# Antibody mutations at the surface of a DUF1330 protein

The target is a DUF1330 domain-containing protein from Alphaproteobacteria: MPKGYWVAHIDVEDTERYKDYIAANAAPFAEYGARFLVRGGRKEVREGQMRSRTVVIEFKDFETAKACYDSVAYQDAKALRDPVSAGDMEIIEGYGG

The starting antibody Fv is: VH: QVQLQESGPGLVKPSETLSLTCTVSGFSISKNWWHWVRQAPGKGLEWLGVIGPRGDTKYNTPFTSRLTISVDTSKNQFSLKLSSVTAADTAVYYCARMRGAALDHWGQGTLVTVSS VL: EIVLTQSPDFQSVTPKEKVTITCRASQSVNNNLHWYQQKPDQSPKLLIKHISTLESGIPSRFSGSGSGTDFTLTINSLEAEDAATYYCQQNRKGTATFGQGTKLEIK

Structure prediction before any mutation:
Amino acid sequence: MPKGYWVAHIDVEDTERYKDYIAANAAPFAEYGARFLVRGGRKEVREGQMRSRTVVIEFKDFETAKACYDSVAYQDAKALRDPVSAGDMEIIEGYGG
Amino acid sequence: QVQLQESGPGLVKPSETLSLTCTVSGFSISKNWWHWVRQAPGKGLEWLGVIGPRGDTKYNTPFTSRLTISVDTSKNQFSLKLSSVTAADTAVYYCARMRGAALDHWGQGTLVTVSS
Amino acid sequence: EIVLTQSPDFQSVTPKEKVTITCRASQSVNNNLHWYQQKPDQSPKLLIKHISTLESGIPSRFSGSGSGTDFTLTINSLEAEDAATYYCQQNRKGTATFGQGTKLEIK
Repeated sequence: MPKGYWVAHIDVEDTERYKDYIAANAAPFAEYGARFLVRGGRKEVREGQMRSRTVVIEFKDFETAKACYDSVAYQDAKALRDPVSAGDMEIIEGYGG
Repeated sequence: QVQLQESGPGLVKPSETLSLTCTVSGFSISKNWWHWVRQAPGKGLEWLGVIGPRGDTKYNTPFTSRLTISVDTSKNQFSLKLSSVTAADTAVYYCARMRGAALDHWGQGTLVTVSS
Repeated sequence: EIVLTQSPDFQSVTPKEKVTITCRASQSVNNNLHWYQQKPDQSPKLLIKHISTLESGIPSRFSGSGSGTDFTLTINSLEAEDAATYYCQQNRKGTATFGQGTKLEIK
């Protein structure tokens, strides 16, 4: 069964206040089994333009990844990051094989 | 379902402190950012400041020396105090919830008149 | 710091016309640009969030577009009830900066 992924590119505009989001997202991430594969690691942009921070999160499957994003707990956390960050984020199914 | 209601005195004397409270129902105040915005008669919207879930604040630059925003989570309320008021502070004062970087719920507004 | 300048300040309009209001930012505001409607003696009401997303319950005759520093609110076929003052708003680092407003009146 293919995994589900969040792939996000983010500019954090207020790092101190972004911590409110990080604290709040811990509960829904634990509930839905989120696993960070990339969490703001070193990167080099080779083509095009990318926001400064990249995050890749793995979930059991595509439906679980969607359920986490749509959950009340995650949406409450997202409300804390929206004013202090700008980003592009997609939920995508992994390659099975 | 989420409702915000401003309350406080409608008349304040010059040089005194304007004090307002916003009561929030249908939503926990600790889960969001909360703003005060005002509108002088016949004028546009003027942002005053914001308070976040940890009680941290940001104020519009002209108000940094006079404005205090605070939160009381036990009453699900947040408040505004504006010191040393003048006639220029006469306005309708609104409280509002910020969600998704937009102000999606507003109180009905309360007129505060600064007059001798 | 960021200034939002709307055009026009005032417009007299006829029902059924297409109406366009612009908002120009002094610096780029990414997708954190929102539009509000305020009728006389009422609180502002959110119309459009993140440039082009209609808030729930807002008629489809309203639309938003733009990027960077230049943004547009469009009312595709004006109705009499749309007579109001319209504001753009951006937020950066959790603040809320408003344009000066655009008042629409019915001819």

The site spans the target's helical R17, D20, Q75, D76, A79, L80 and D82, loop residues E13, D14, P83 and V84, and strand residue A86. Numbering is sequential along each chain. All structures and outcomes here are computed predictions, not assay results.

## The first loop of each chain

Q: What does W to Y at heavy-chain position 33, in CDR-H1, do?

A: The modelled interface improves, and the mutation is kept. Tryptophan rests against target R17, L80 and V84. Tyrosine trades V84 for P83 and hydrogen-bonds to the L80 backbone, which may outweigh a lost bond between heavy-chain T57 and target R17.

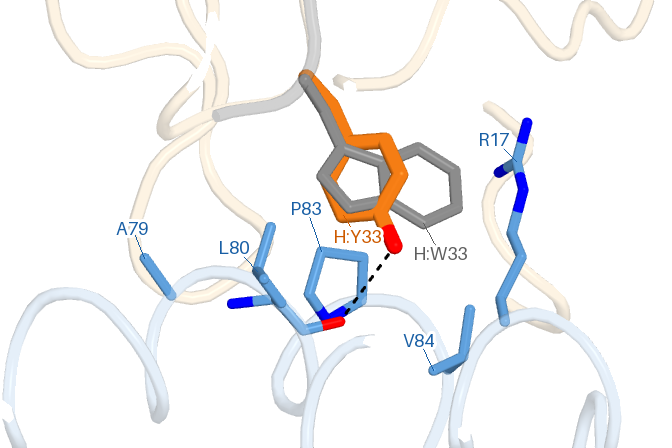
Heavy-chain W (gray) to Y (orange) at position 33, with target R17, L80, P83 and V84 in blue. Each close-up shows one of several predicted models, with close polar atoms joined by dashes; the text follows the consensus of the predictions, so the two can differ.

Q: How does N to Y at neighboring heavy-chain position 32 fare?

A: It is predicted to be strongly deleterious. Asparagine only grazes target A79, and the candidate cannot be placed reliably on the target. The ring may be too bulky here.

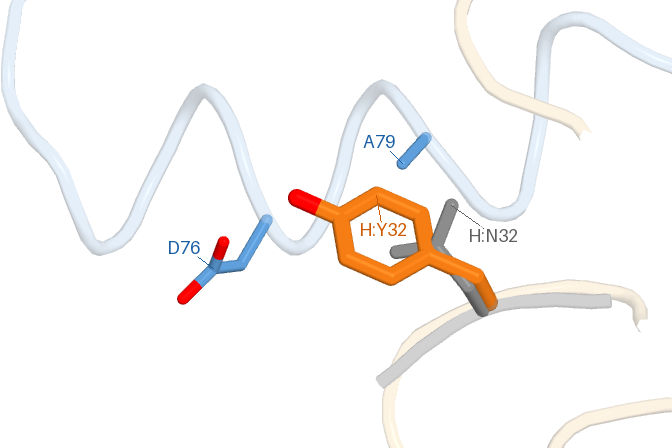
Heavy-chain N to Y at position 32, overlaid on the earlier pose beside target D76 and A79.

Q: What about N to S at light-chain position 32, in CDR-L1?

A: The modelled interaction gets much weaker, and no dependable pose emerges. Asparagine's faint contact with target S85 does not explain so large an effect.

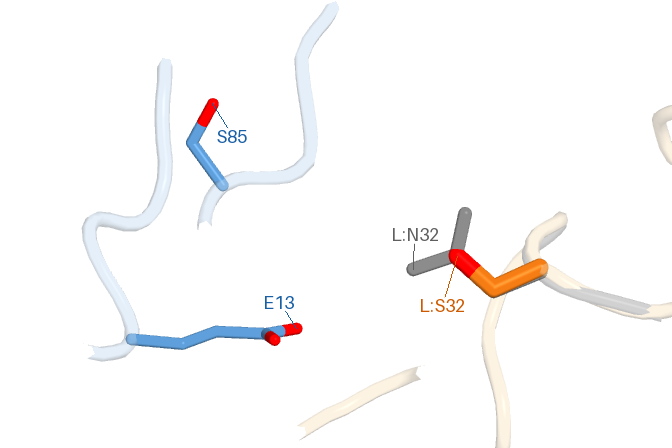
Light-chain N to S at position 32, overlaid on the earlier pose beside target E13 and S85.

Q: What follows from K to H at heavy-chain position 31, in CDR-H1?

A: The modelled interface deteriorates sharply. Lysine forms a salt bridge with target D76, which mostly uncharged histidine is unlikely to reproduce. The new pose is uncertain, however, so the cause remains open.

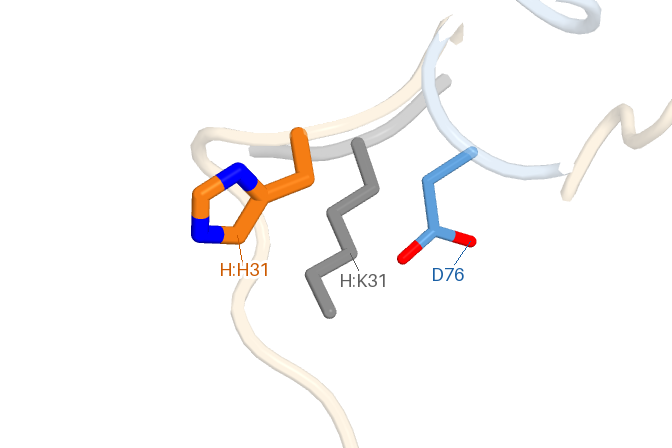
Heavy-chain K to H at position 31, with target D76.

Q: And N to R at light-chain position 30, in CDR-L1?

A: The prediction is strongly deleterious. Asparagine lies against target A86, while the arginine candidate finds no convincing placement. A long, charged side chain may fit this spot poorly.

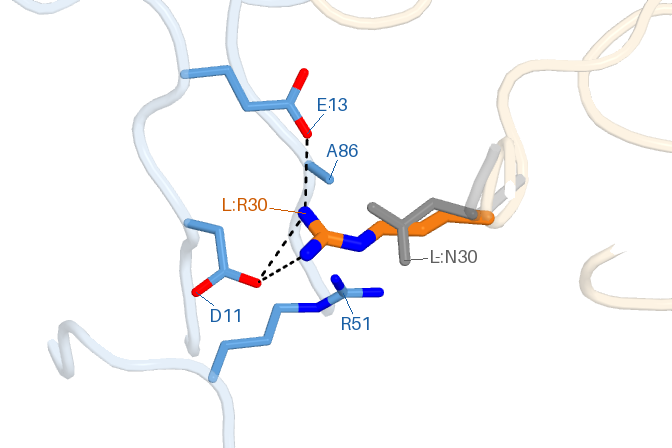
Light-chain N to R at position 30, with target D11, E13, R51 and A86.

## Across the heavy-chain loops

Q: What happens when heavy-chain CDR-H3 takes both R to W at position 99 and A to F at position 101?

A: The modelled interaction becomes far weaker. Arginine pairs with target D76 and leans on A79, while alanine sits against target D82. With both replaced, the pose is unreliable. Lost charge or added bulk could be responsible, and their effects cannot be separated.

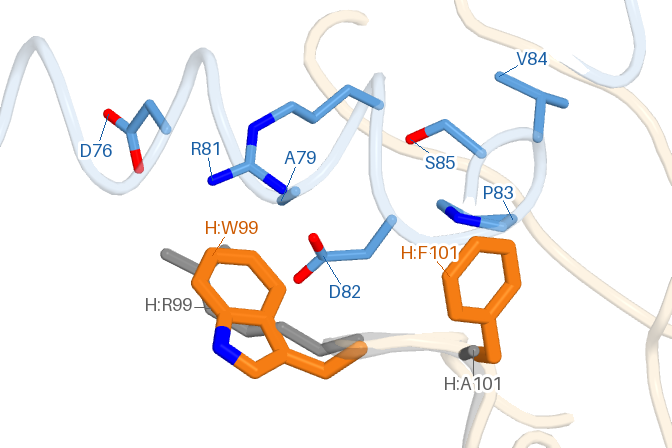
Heavy-chain R to W at position 99 and A to F at position 101, overlaid on the earlier pose near target D76, A79, D82 and P83.

Q: What is the effect of M to E at heavy-chain position 98, also in CDR-H3?

A: It is predicted to be beneficial and joins heavy-chain Y33 in the best design so far. Methionine touches target P83, whereas glutamate forms a salt bridge with target R17, a positive charge in a largely acidic site. That pairing plausibly drives the gain.

Other contacts shift too. Heavy-chain Y33 hydrogen-bonds to target D20, giving up its L80 backbone bond and P83 contact. Heavy-chain G100 gains a backbone-to-backbone bond with target A79, and heavy-chain K31 loses its bridge to target D76.

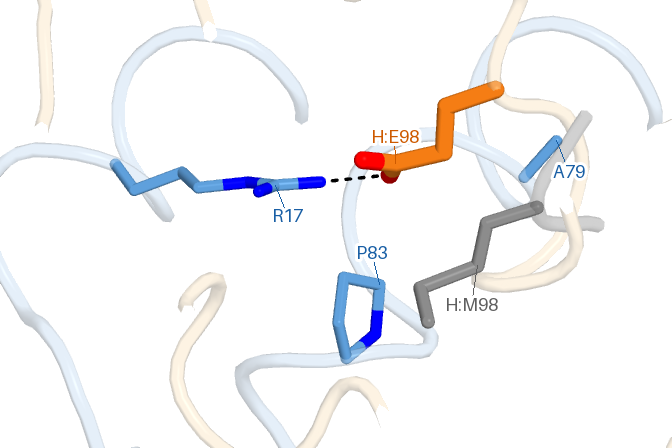
Heavy-chain M to E at position 98, with target R17, A79 and P83.

Q: How does K to W at heavy-chain position 31 compare?

A: The modelled interface deteriorates greatly. Both side chains merely brush target L80, and heavy-chain Y33 even gains a hydrogen bond to target R17. The contacts leave this result unexplained.

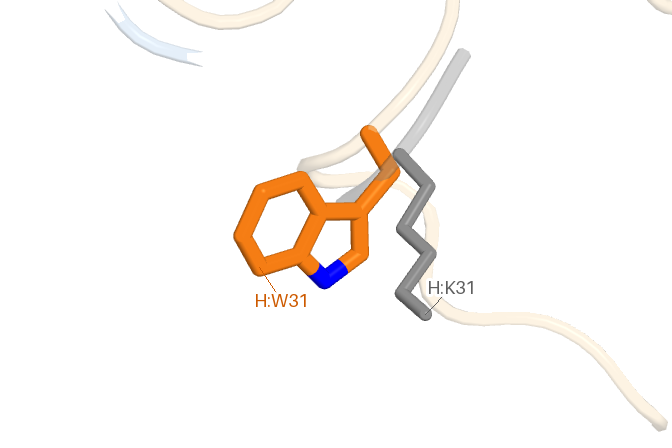
Heavy-chain K to W at position 31, with no target residue close enough to draw.

Q: What comes of R to E at heavy-chain position 99?

A: The modelled interaction gets much weaker. A salt bridge to target D76 gives way to neighboring negative charges, which probably repel. Packing against target A79 disappears, as does the backbone bond from heavy-chain G100.

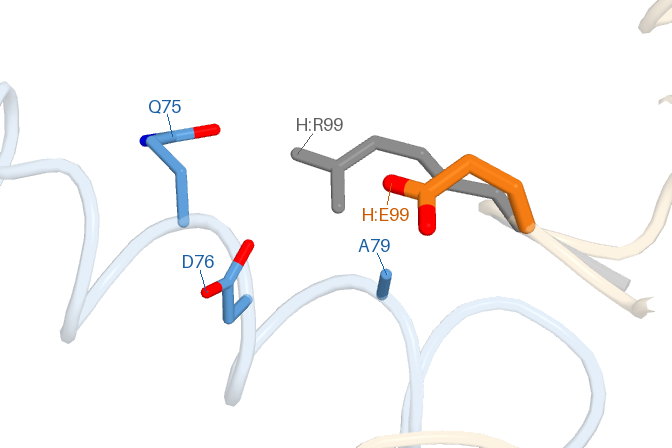
Heavy-chain R to E at position 99, with target Q75, D76 and A79.

Q: What if the heavy chain combines P to W at position 53, in CDR-H2, with A to H at position 101?

A: The pair is predicted to be highly deleterious. In the best design so far, proline nestles against target D20 and alanine against target P83. The candidate has no trustworthy pose, and either larger side chain might crowd the interface.

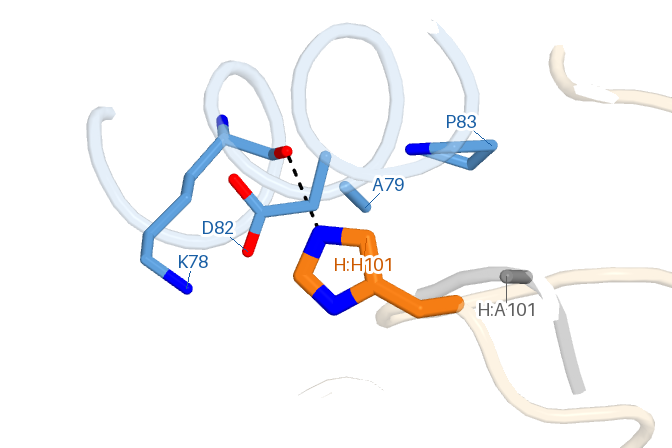
Heavy-chain A to H at position 101, with target K78, A79, D82 and P83.

Q: Where does R to Y at heavy-chain position 54, in CDR-H2, lead?

A: The modelled interface deteriorates. Arginine forms a salt bridge with target D20 and a hydrogen bond to the E16 backbone. Tyrosine instead lies against target D20 and A23, apparently a poor substitute for charge pairing. Heavy-chain R99 and G100 also lose their contacts with target A79, although the light-chain G94 backbone gains a bond to target R17.

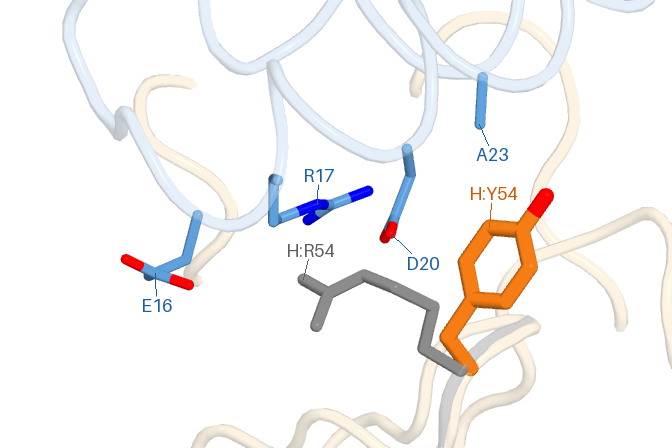
Heavy-chain R to Y at position 54, with target E16, R17, D20 and A23.

Q: How do heavy-chain K to H at position 31 and R to Y at position 54 behave together?

A: The modelled interaction is far weaker. Tyrosine again replaces the bridge to target D20 with packing, and the same A79 contacts vanish, while heavy-chain P53 meets target L80. Histidine, like lysine, only skims L80. The drop exceeds that of tyrosine alone, suggesting that histidine has a cost the contacts do not reveal.

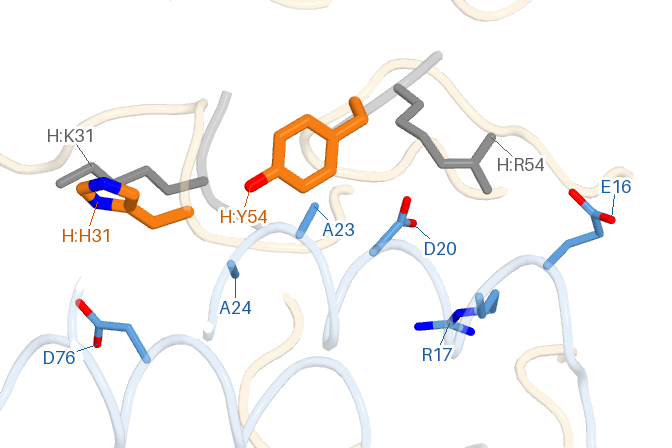
Heavy-chain K to H at position 31 and R to Y at position 54, with target E16, D20, A23 and D76.

Q: And R to D at heavy-chain position 54?

A: This mutation is predicted to be deleterious. Arginine's bonds to target E16 and D20 are lost, and aspartate puts a negative charge beside D20. Together with the tyrosine result, this suggests a preference for positive charge here.

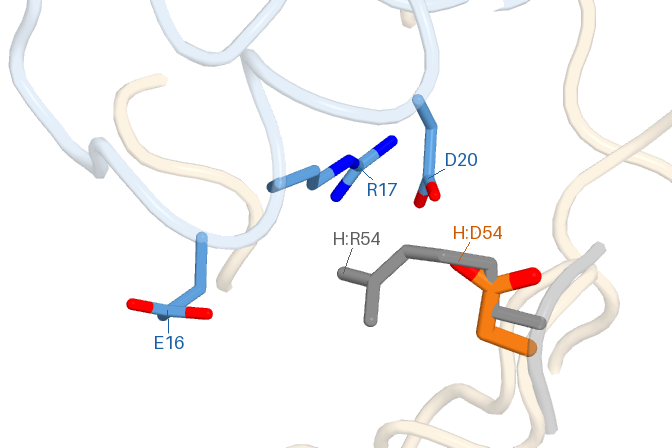
Heavy-chain R to D at position 54, with target E16, R17 and D20.

## The third loops and CDR-H2

Q: What does N to D at light-chain position 91, in CDR-L3, change?

A: The modelled interaction gets weaker. Either residue has only glancing contact with target P83. Elsewhere, heavy-chain K31 regains its bridge to target D76, heavy-chain P53 meets target L80, and light-chain N32 bonds to the target P83 backbone. These gains do not explain the decline, though an unpaired charge may be costly here.

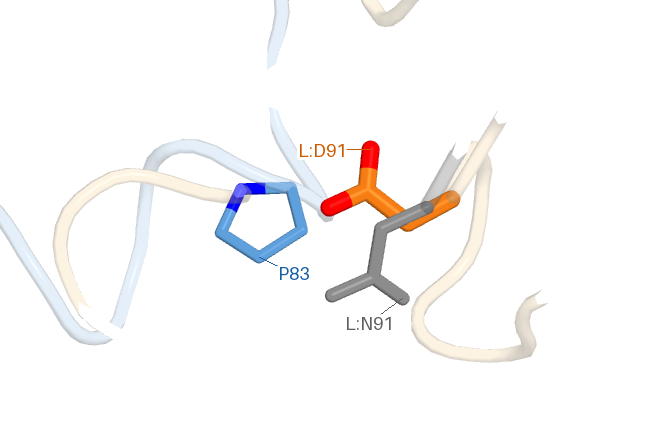
Light-chain N to D at position 91, with target P83.

Q: How does G to Y at heavy-chain position 100, in CDR-H3, turn out?

A: The modelled interface deteriorates markedly. Tyrosine presses against target Q75, D76 and A79 and hydrogen-bonds to D76, while light-chain N91 settles onto target P83. However, target A79 loses its backbone bond with glycine and its contact with heavy-chain R99. Glycine may allow a close fit that added side-chain contacts cannot replace.

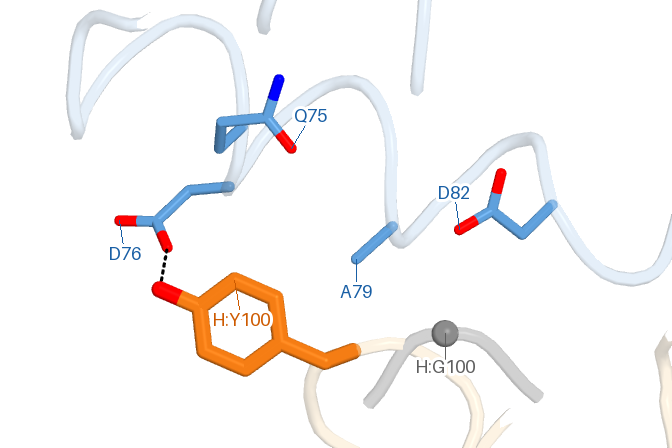
Heavy-chain G to Y at position 100, with target Q75, D76, A79 and D82.

Q: What results from heavy-chain R to K at position 54 together with R to Y at position 99?

A: The modelled interaction gets stronger, and both mutations are kept. Lysine preserves the salt bridge to target D20 without the E16 backbone bond. Tyrosine replaces the bridge to target D76 with a hydrogen bond, bonds to the Q75 backbone, and lies against D76 and A79. That fit may explain the gain, but neither mutation is tested alone.

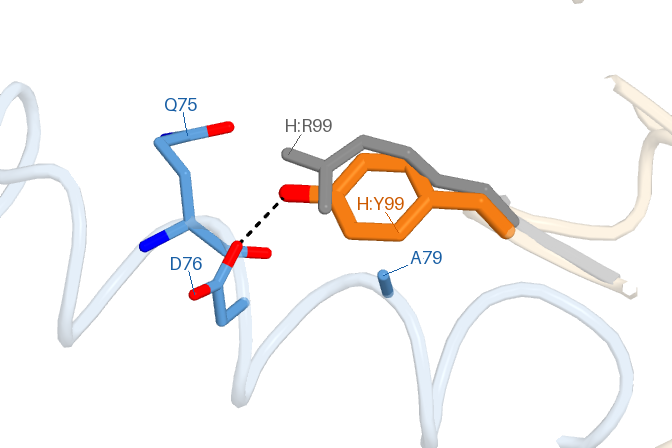
Heavy-chain R to Y at position 99, with target Q75, D76 and A79.

## The whole interface

The best design overall carries heavy-chain Y33, K54, E98 and Y99. Its interface is confidently modelled and predicted to be much better than the starting one.

Its sequence is: VH: QVQLQESGPGLVKPSETLSLTCTVSGFSISKNYWHWVRQAPGKGLEWLGVIGPKGDTKYNTPFTSRLTISVDTSKNQFSLKLSSVTAADTAVYYCAREYGAALDHWGQGTLVTVSS VL: EIVLTQSPDFQSVTPKEKVTITCRASQSVNNNLHWYQQKPDQSPKLLIKHISTLESGIPSRFSGSGSGTDFTLTINSLEAEDAATYYCQQNRKGTATFGQGTKLEIK

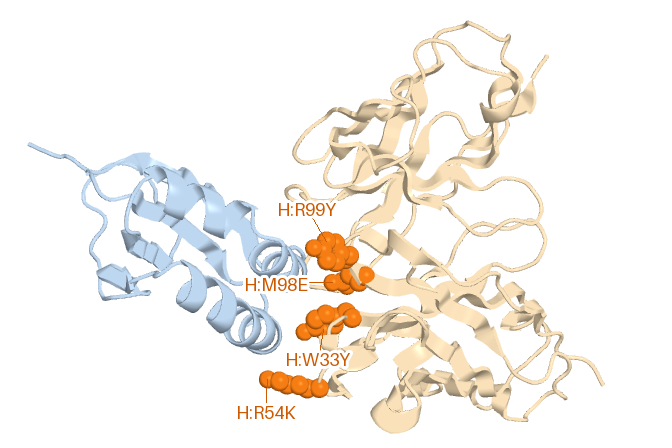
The final complex, with the target pale blue, the binder pale orange, and side chains that differ from the start as orange spheres.

The predictions favor charges matched to their local partners: positive at heavy-chain 54 for target D20, and negative at heavy-chain 98 for target R17. Heavy-chain K58 and light-chain R92, neither of them varied, add bridges to target D14 and E13, respectively. Tyrosine supplies both packing and hydrogen bonds at heavy-chain 33 and, alongside K54, at heavy-chain 99. Small residues appear to suit heavy-chain 100 and 101, against target A79, D82 and P83.

The predictions disfavor acidic residues at heavy-chain 54 or 99 and light-chain 91, and tyrosine at heavy-chain 32, 54 or 100. Large rings at heavy-chain 53 and 101 are suspect, though tested only in paired mutations. Keeping heavy-chain K31 and light-chain N30 and N32 is also favored, even where their contacts look modest.